User: The target is a UPF0033 domain-containing protein from the TACK group, possibly just one domain of it, and the binder is an antibody Fv.

Target: MSSLKIYKELDLTSSSCAGPIGELSSVIDELRDGEAVKVILGDEATKKDITLWSKKKGLKIVQESQEGSKYVLLISK

Starting design: VH: QVQLVQSGAEVKKPGASVKVSCKAFGYTFTKSVIHWVRQAPGQGLEWVGWIFVSLDFARYAQKFQGRVTMTRDTSISTAYMELSRLRSDDTAVYYCARMPDGKTARLDSWGQGTMVTVSS VL: DIQMTQSPSSVSASVGDRVTIACQASQYVDNWLNWYQQRPGKAPQLLIYKASNLQSGVPSRFSGSGSGTDFTLTINSLQPEDFATYYCQQAKNANSTFGGGTKLEIK

Predicted structure:
Amino acid sequence: MSSLKIYKELDLTSSSCAGPIGELSSVIDELRDGEAVKVILGDEATKKDITLWSKKKGLKIVQESQEGSKYVLLISK
Amino acid sequence: QVQLVQSGAEVKKPGASVKVSCKAFGYTFTKSVIHWVRQAPGQGLEWVGWIFVSLDFARYAQKFQGRVTMTRDTSISTAYMELSRLRSDDTAVYYCARMPDGKTARLDSWGQGTMVTVSS
Amino acid sequence: DIQMTQSPSSVSASVGDRVTIACQASQYVDNWLNWYQQRPGKAPQLLIYKASNLQSGVPSRFSGSGSGTDFTLTINSLQPEDFATYYCQQAKNANSTFGGGTKLEIK
Repeated sequence: MSSLKIYKELDLTSSSCAGPIGELSSVIDELRDGEAVKVILGDEATKKDITLWSKKKGLKIVQESQEGSKYVLLISK
Repeated sequence: QVQLVQSGAEVKKPGASVKVSCKAFGYTFTKSVIHWVRQAPGQGLEWVGWIFVSLDFARYAQKFQGRVTMTRDTSISTAYMELSRLRSDDTAVYYCARMPDGKTARLDSWGQGTMVTVSS
Repeated sequence: DIQMTQSPSSVSASVGDRVTIACQASQYVDNWLNWYQQRPGKAPQLLIYKASNLQSGVPSRFSGSGSGTDFTLTINSLQPEDFATYYCQQAKNANSTFGGGTKLEIK
């Protein structure tokens, strides 16, 4: 498993509606090869939206896990 | 002044499709999310979906999955909702509404509504 | 989907009365709850966002409270122009949903 540098951590558990995708999109514009964004999400519906949007954008979900009721994704270019 | 102007009323037969337009004025269209909400005669509001304008990414209510498509044309600041395989219970007023900046989850400007009538 | 239950479905009241409308979410929505007013024949208008914040231009007789799953819209000193239907909307996740509405009728 290659080592990726975490560029930024986004806690989106308090974000709402389309907000998580908007916040992730802004950070992705800054992301470089070899870097990942750690994204923390509060519900499965939001995780599905982030996953679908990421795949449409050609992004890679390098890792996903669950910490209690929270979903954690590592997303790279 | 923020304004959303929708296309005119439509009369359709069952099985047809309808495409409603929503032209935005008075703000930066690409910085918003456009929601579509319908209201059958004498009934409440029903969320259909939204499109994140700058991202060209849409989400739909489960009830409409497979029958609705939301698009936009940023060159003319216009959002579209197309509903296919129409049934009589799709008869409703269809509203577009703005969620500004994509982060604040509120619908602060609404179009005037487009009546879509589905009848034999 | 998060289901929104409004009560009552209708209420009759007089000018000057205080009216309270309830909205309950089937799941935790934090404070991501909005209220809309729809006058007959008109598009809805935003009254309150994030449970308790008054939209610009909305009279101070309107107030909202609650968090989590239980929310309330209050109209103090009811005016004739407040005859309308009121809807709550959860905006916590991407699949937004509306309550069934509460029709406010003037006696």

Where is the site?

Expert: It spans the target's T13 to C17 loop, the helical stretch from A18 to S25, and a mostly helical region from D43 to K56. All structures and binding outcomes here are computed predictions, not measurements. Numbering runs sequentially along each chain, and antibody residues are marked heavy or light.

User: What does light N to Q at position 93 do?

Expert: Light N93, in CDR-L3, grazes target C17, D43, A45 and T46. The replacement is expected to make little difference, so the start remains the running best. Glutamine only brushes C17.

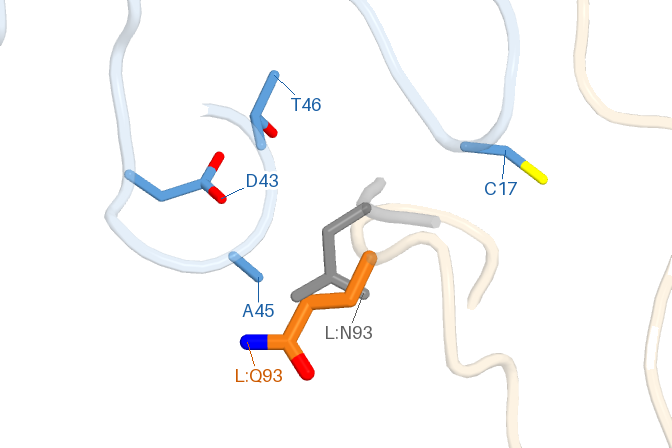
Light N to Q at position 93, with the old side chain gray, the new one orange, and target C17, D43, A45 and T46 blue. Here and below, any dashes link polar atoms that lie close in one sampled model; only those that persist from model to model count as bonds in the text.

User: And heavy F to Y at position 52?

Expert: Heavy F52, in CDR-H2, rests on target A18 and G22. Tyrosine is expected to help, and this candidate becomes the running best. The ring also reaches target I21, while heavy F57 gains target D49 and heavy R59 gains target A45. That broader fit may outweigh a lost backbone hydrogen bond between heavy G102 and target G19.

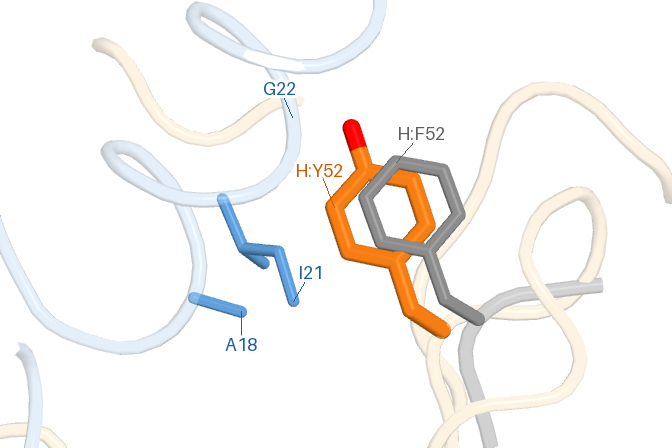
Heavy F to Y at position 52, beside target A18, I21 and G22.

User: What about light N to Q at position 93 on this background?

Expert: Light N93 now lies against target D43. Here the replacement is expected to hurt. Glutamine only skims C17 and D43, and several heavy-chain contacts disappear, so the longer amide may fit this arrangement less well.

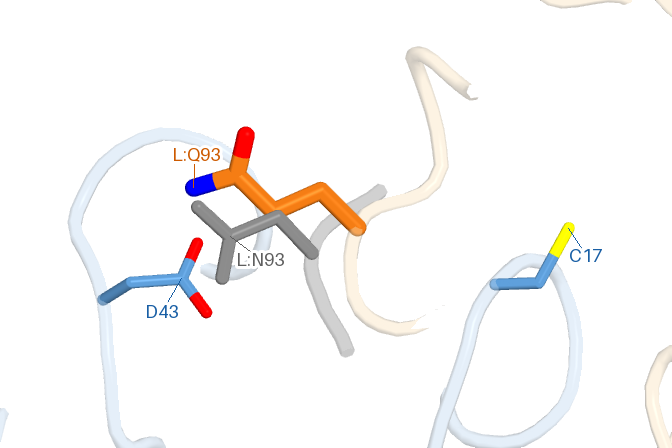
Light N to Q at position 93, near target C17 and D43.

User: How does heavy L to S at position 55 fare?

Expert: Heavy L55, in CDR-H2, covers target I21 and S25. Serine is expected to hurt. It hydrogen bonds to target W53, but that probably cannot repay the loss of leucine's nonpolar packing.

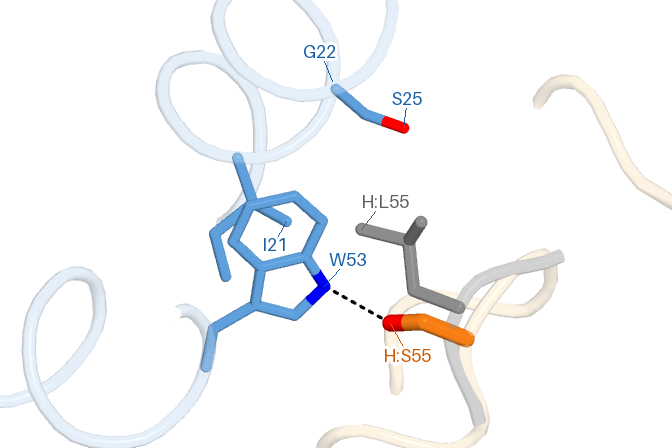
Heavy L to S at position 55, with target I21, G22, S25 and W53.

User: Heavy Y to M at position 52?

Expert: Heavy Y52 sits against target A18, I21 and G22. This replacement is expected to hurt badly. Methionine touches the same residues, but heavy R59 loses target A45 and heavy M99 loses target A18. A rigid ring may support the surrounding interface better than a flexible chain.

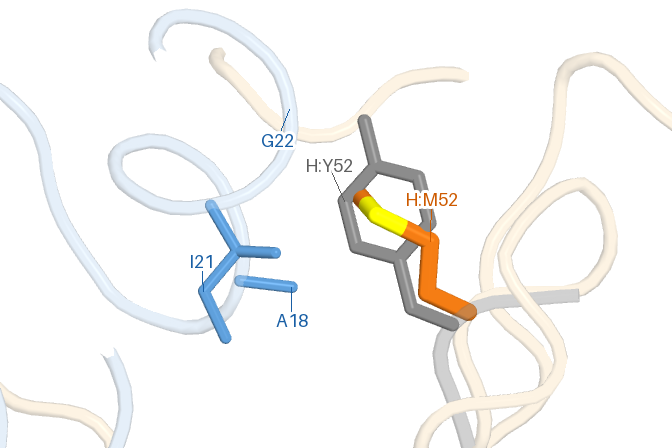
Heavy Y to M at position 52, against target A18, I21 and G22.

User: What happens with heavy K to N at position 103?

Expert: Heavy K103, in CDR-H3, has no lasting contact with the target. No real change is expected, and lysine stays. Asparagine merely grazes target S16, G19 and E23, which suggests a peripheral position.

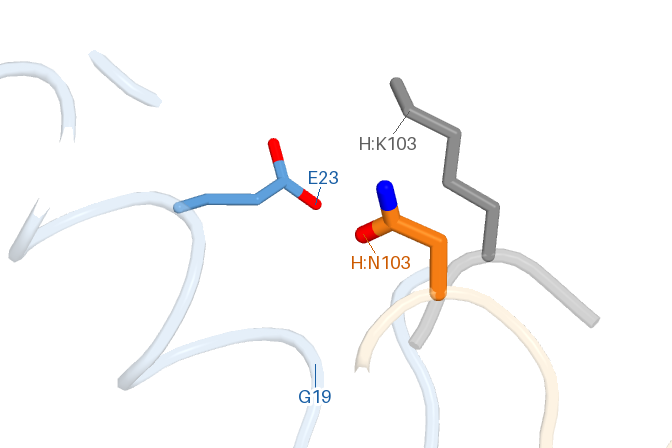
Heavy K to N at position 103, near target G19 and E23.

User: And heavy V to I at position 33?

Expert: Heavy V33, in CDR-H1, touches target A18. Isoleucine is expected to help and joins the running best. Its partner is still A18, so the contacts do not explain the gain, though the extra carbon may fill space more snugly.

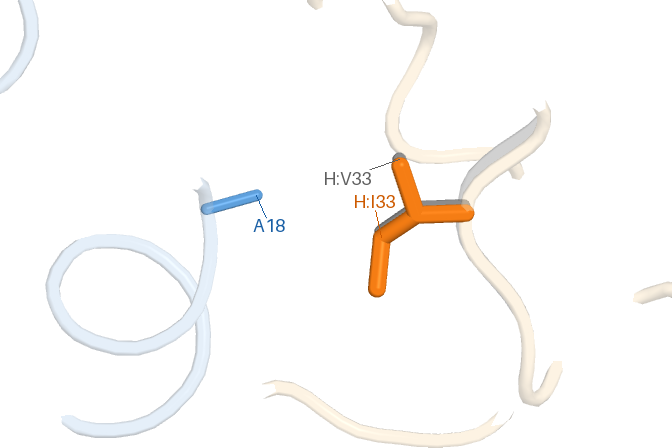
Heavy V to I at position 33, beside target A18.

User: What about heavy H to I at position 35?

Expert: Heavy H35, also in CDR-H1, only brushes target C17. The replacement is expected to hurt greatly. Isoleucine makes no stable target contact, heavy L55 loses target I21, and heavy R59 loses target A45. Histidine may be supporting the shape of the binding loops.

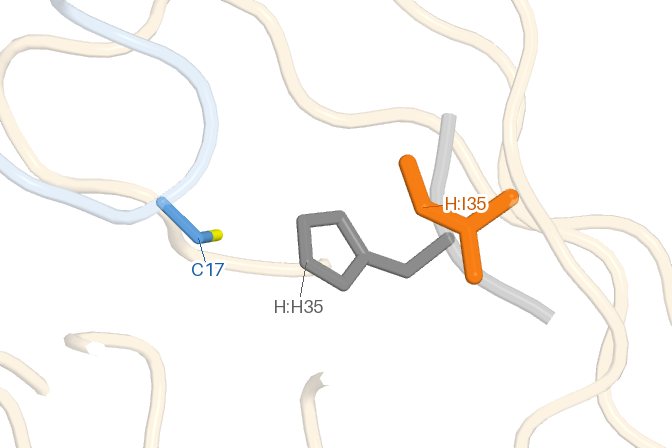
Heavy H to I at position 35, near target C17.

User: Heavy G to Q at position 102?

Expert: Heavy G102, in CDR-H3, hydrogen bonds through its backbone to target S16. The expected effect is neutral, leaving the running best unchanged. Glutamine keeps that bond and leans on target G19, apparently without net benefit.

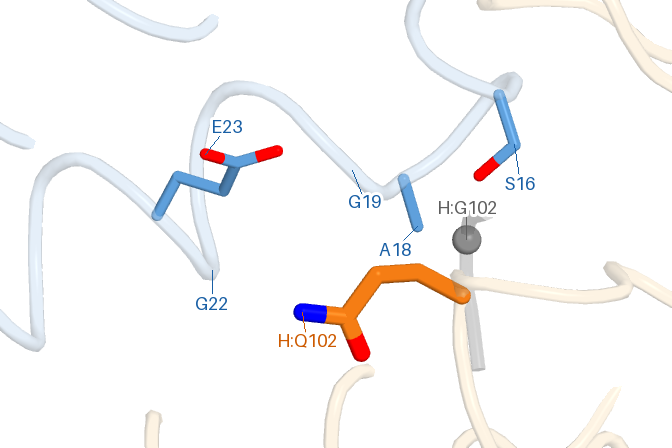
Heavy G to Q at position 102, with target S16, A18, G19, G22 and E23.

User: How does the candidate with heavy F to M at position 57 do?

Expert: Heavy F57, in CDR-H2, nestles among target I21, D49, L52 and W53. Methionine is expected to hurt. It retains only L52 and W53, probably because it lacks the ring's breadth to bridge both helical regions.

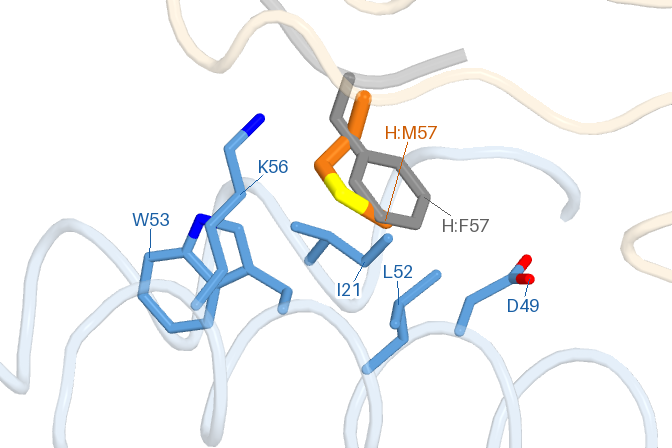
Heavy F to M at position 57, among target I21, D49, L52, W53 and K56.

User: And light W to N at position 32?

Expert: Light W32, in CDR-L1, lies along target S15 and S16 and hydrogen bonds to the S14 backbone. This is expected to hurt severely. Asparagine offers just a hydrogen bond to S16, likely a poor substitute for a broad indole covering the loop. Heavy Y52 and R59 lose contacts too.

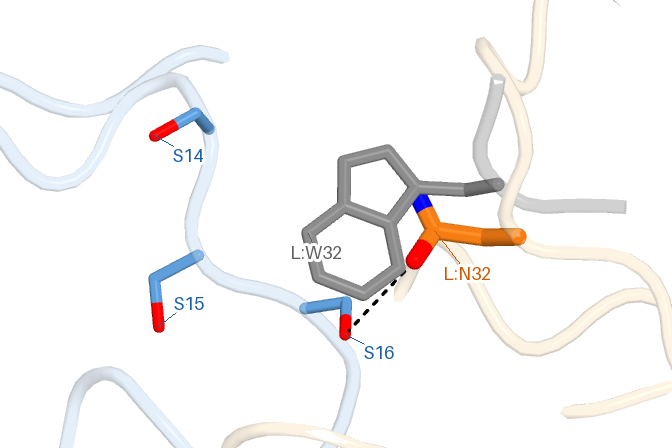
Light W to N at position 32, alongside target S14, S15 and S16.

User: What does heavy L to F at position 55 do?

Expert: Heavy L55 still meets target I21 and S25. Phenylalanine is expected to hurt. It keeps both and adds target W53, but light W32 and A91 lose hydrogen bonds to the target loop. With serine also unfavorable, leucine's intermediate size may seat the antibody better.

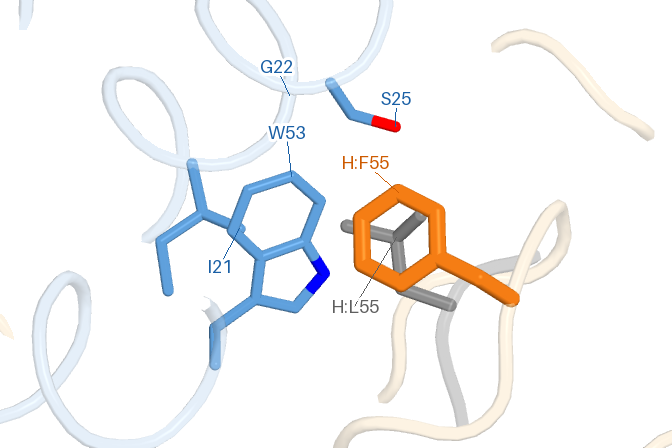
Heavy L to F at position 55, with target I21, G22, S25 and W53.

User: Heavy W to R at position 50?

Expert: Heavy W50, in CDR-H2, presses on target A18. The replacement is expected to hurt, even though arginine forms a salt bridge with target D49 and a hydrogen bond to the target C17 backbone. Nonpolar cover over A18, along with nearby packing that also disappears, seems to be worth more.

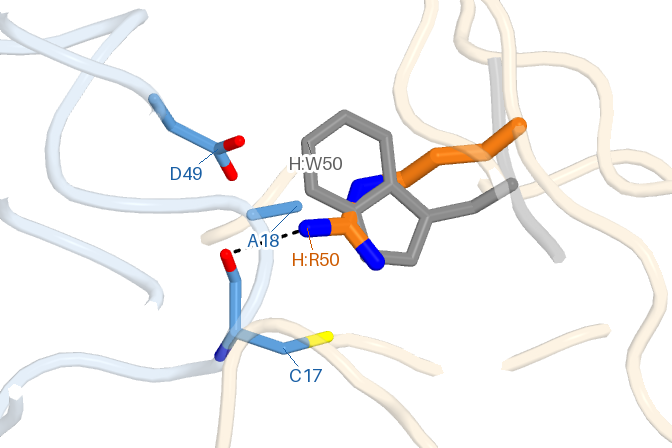
Heavy W to R at position 50, near target C17, A18 and D49.

User: What about light K to V at position 92?

Expert: Light K92, in CDR-L3, hydrogen bonds to the target backbone at T13 through its side chain and at C17 through its own backbone. Valine is expected to hurt a great deal. Both bonds vanish, leaving faint contact with target S16 and C17. A short, branched side chain cannot replace lysine's amine and may also shift the backbone.

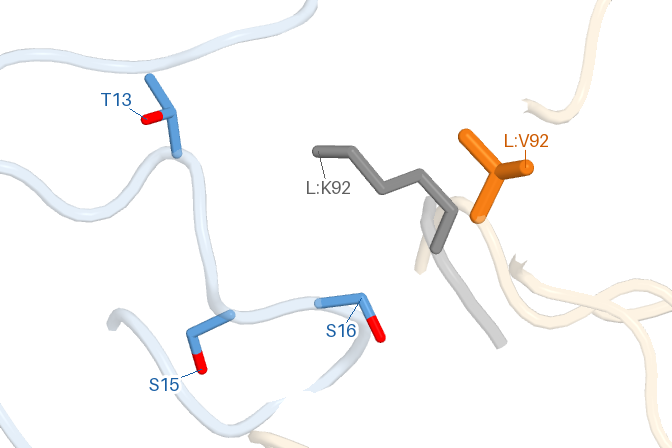
Light K to V at position 92, beside target T13, S15 and S16.

User: And heavy G to T at position 102?

Expert: Heavy G102 has its backbone bond to target S16. Threonine is expected to help, making this candidate the running best. It preserves the bond and settles against target A18 and G19. Glutamine added only G19, so a compact branch that meets A18 may be the difference.

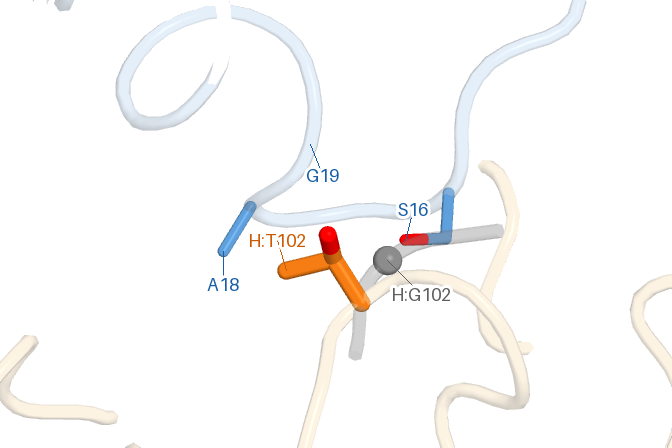
Heavy G to T at position 102, with target S16, A18 and G19.

User: How does heavy Y to F at position 52 fare?

Expert: Heavy Y52 contacts target A18, I21 and G22. Phenylalanine is expected neither to help nor to hurt, so tyrosine stays. Either ring now reaches all these residues, suggesting that the hydroxyl's earlier advantage depends on its surroundings.

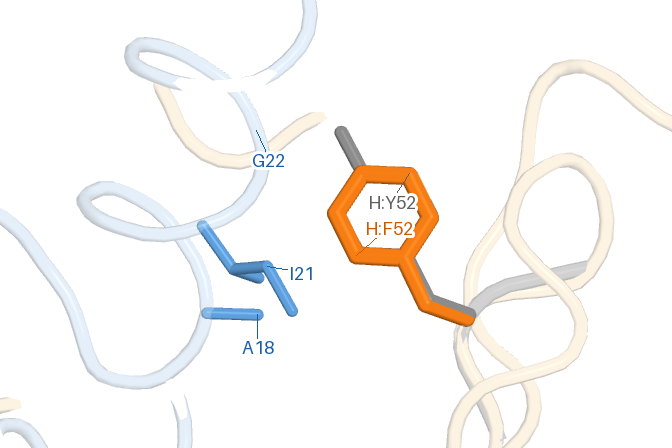
Heavy Y to F at position 52, against target A18, I21 and G22.

User: Light A to L at position 94?

Expert: Light A94, in CDR-L3, tucks against target A45. Leucine is expected to hurt sharply. It meets target C17, T46 and D49 instead, while heavy R59 loses target A45 and heavy Y52 loses target I21. The added bulk probably crowds the interface.

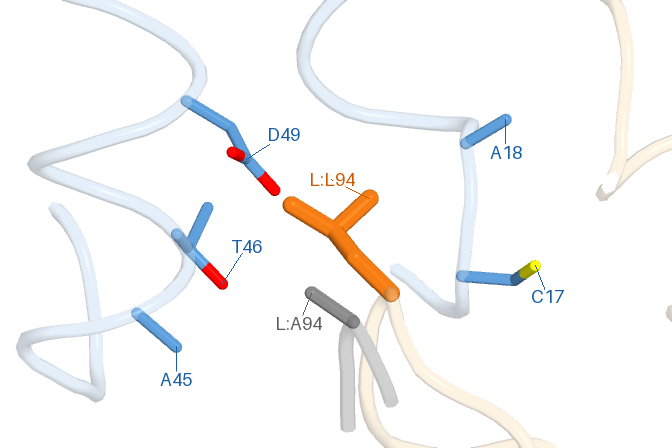
Light A to L at position 94, among target C17, A18, A45, T46 and D49.

User: Which candidate is best overall?

Expert: It combines three heavy-chain replacements: V to I at position 33, F to Y at position 52 and G to T at position 102. Together they are expected to help greatly relative to the start, and the interface is modelled with confidence.

Final design: VH: QVQLVQSGAEVKKPGASVKVSCKAFGYTFTKSIIHWVRQAPGQGLEWVGWIYVSLDFARYAQKFQGRVTMTRDTSISTAYMELSRLRSDDTAVYYCARMPDTKTARLDSWGQGTMVTVSS VL: DIQMTQSPSSVSASVGDRVTIACQASQYVDNWLNWYQQRPGKAPQLLIYKASNLQSGVPSRFSGSGSGTDFTLTINSLQPEDFATYYCQQAKNANSTFGGGTKLEIK

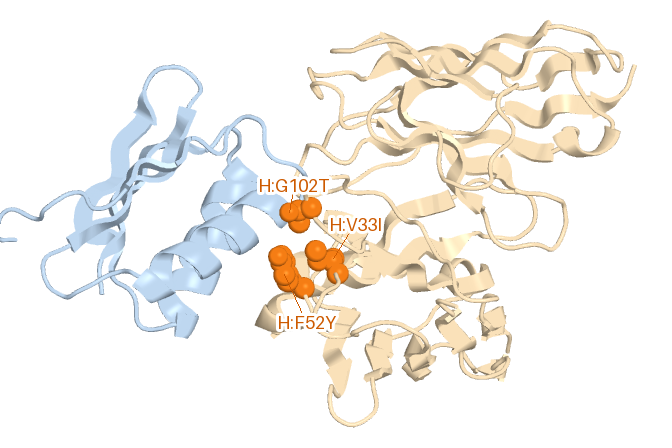
The whole final complex, with the target pale blue, the binder pale orange and side chains that differ from the start as orange spheres.

User: What does this target want from a binder?

Expert: Along the target's helices, the predictions favor aromatic rings at heavy 50, 52 and 57 and a medium-sized leucine at heavy 55, with heavy R59 holding target A45 and D49. Around target A18, they favor the branched isoleucine at heavy 33 and threonine at heavy 102. At the target loop, they favor tryptophan at light 32, lysine at light 92, and backbone hydrogen bonds from light 91 and 92 to target C17.

They also favor keeping histidine at heavy 35 and a small side chain at light 94. They argue against exchanging rings for flexible or small polar side chains, and against gaining a hydrogen bond, salt bridge or extra bulk at the expense of the existing fit.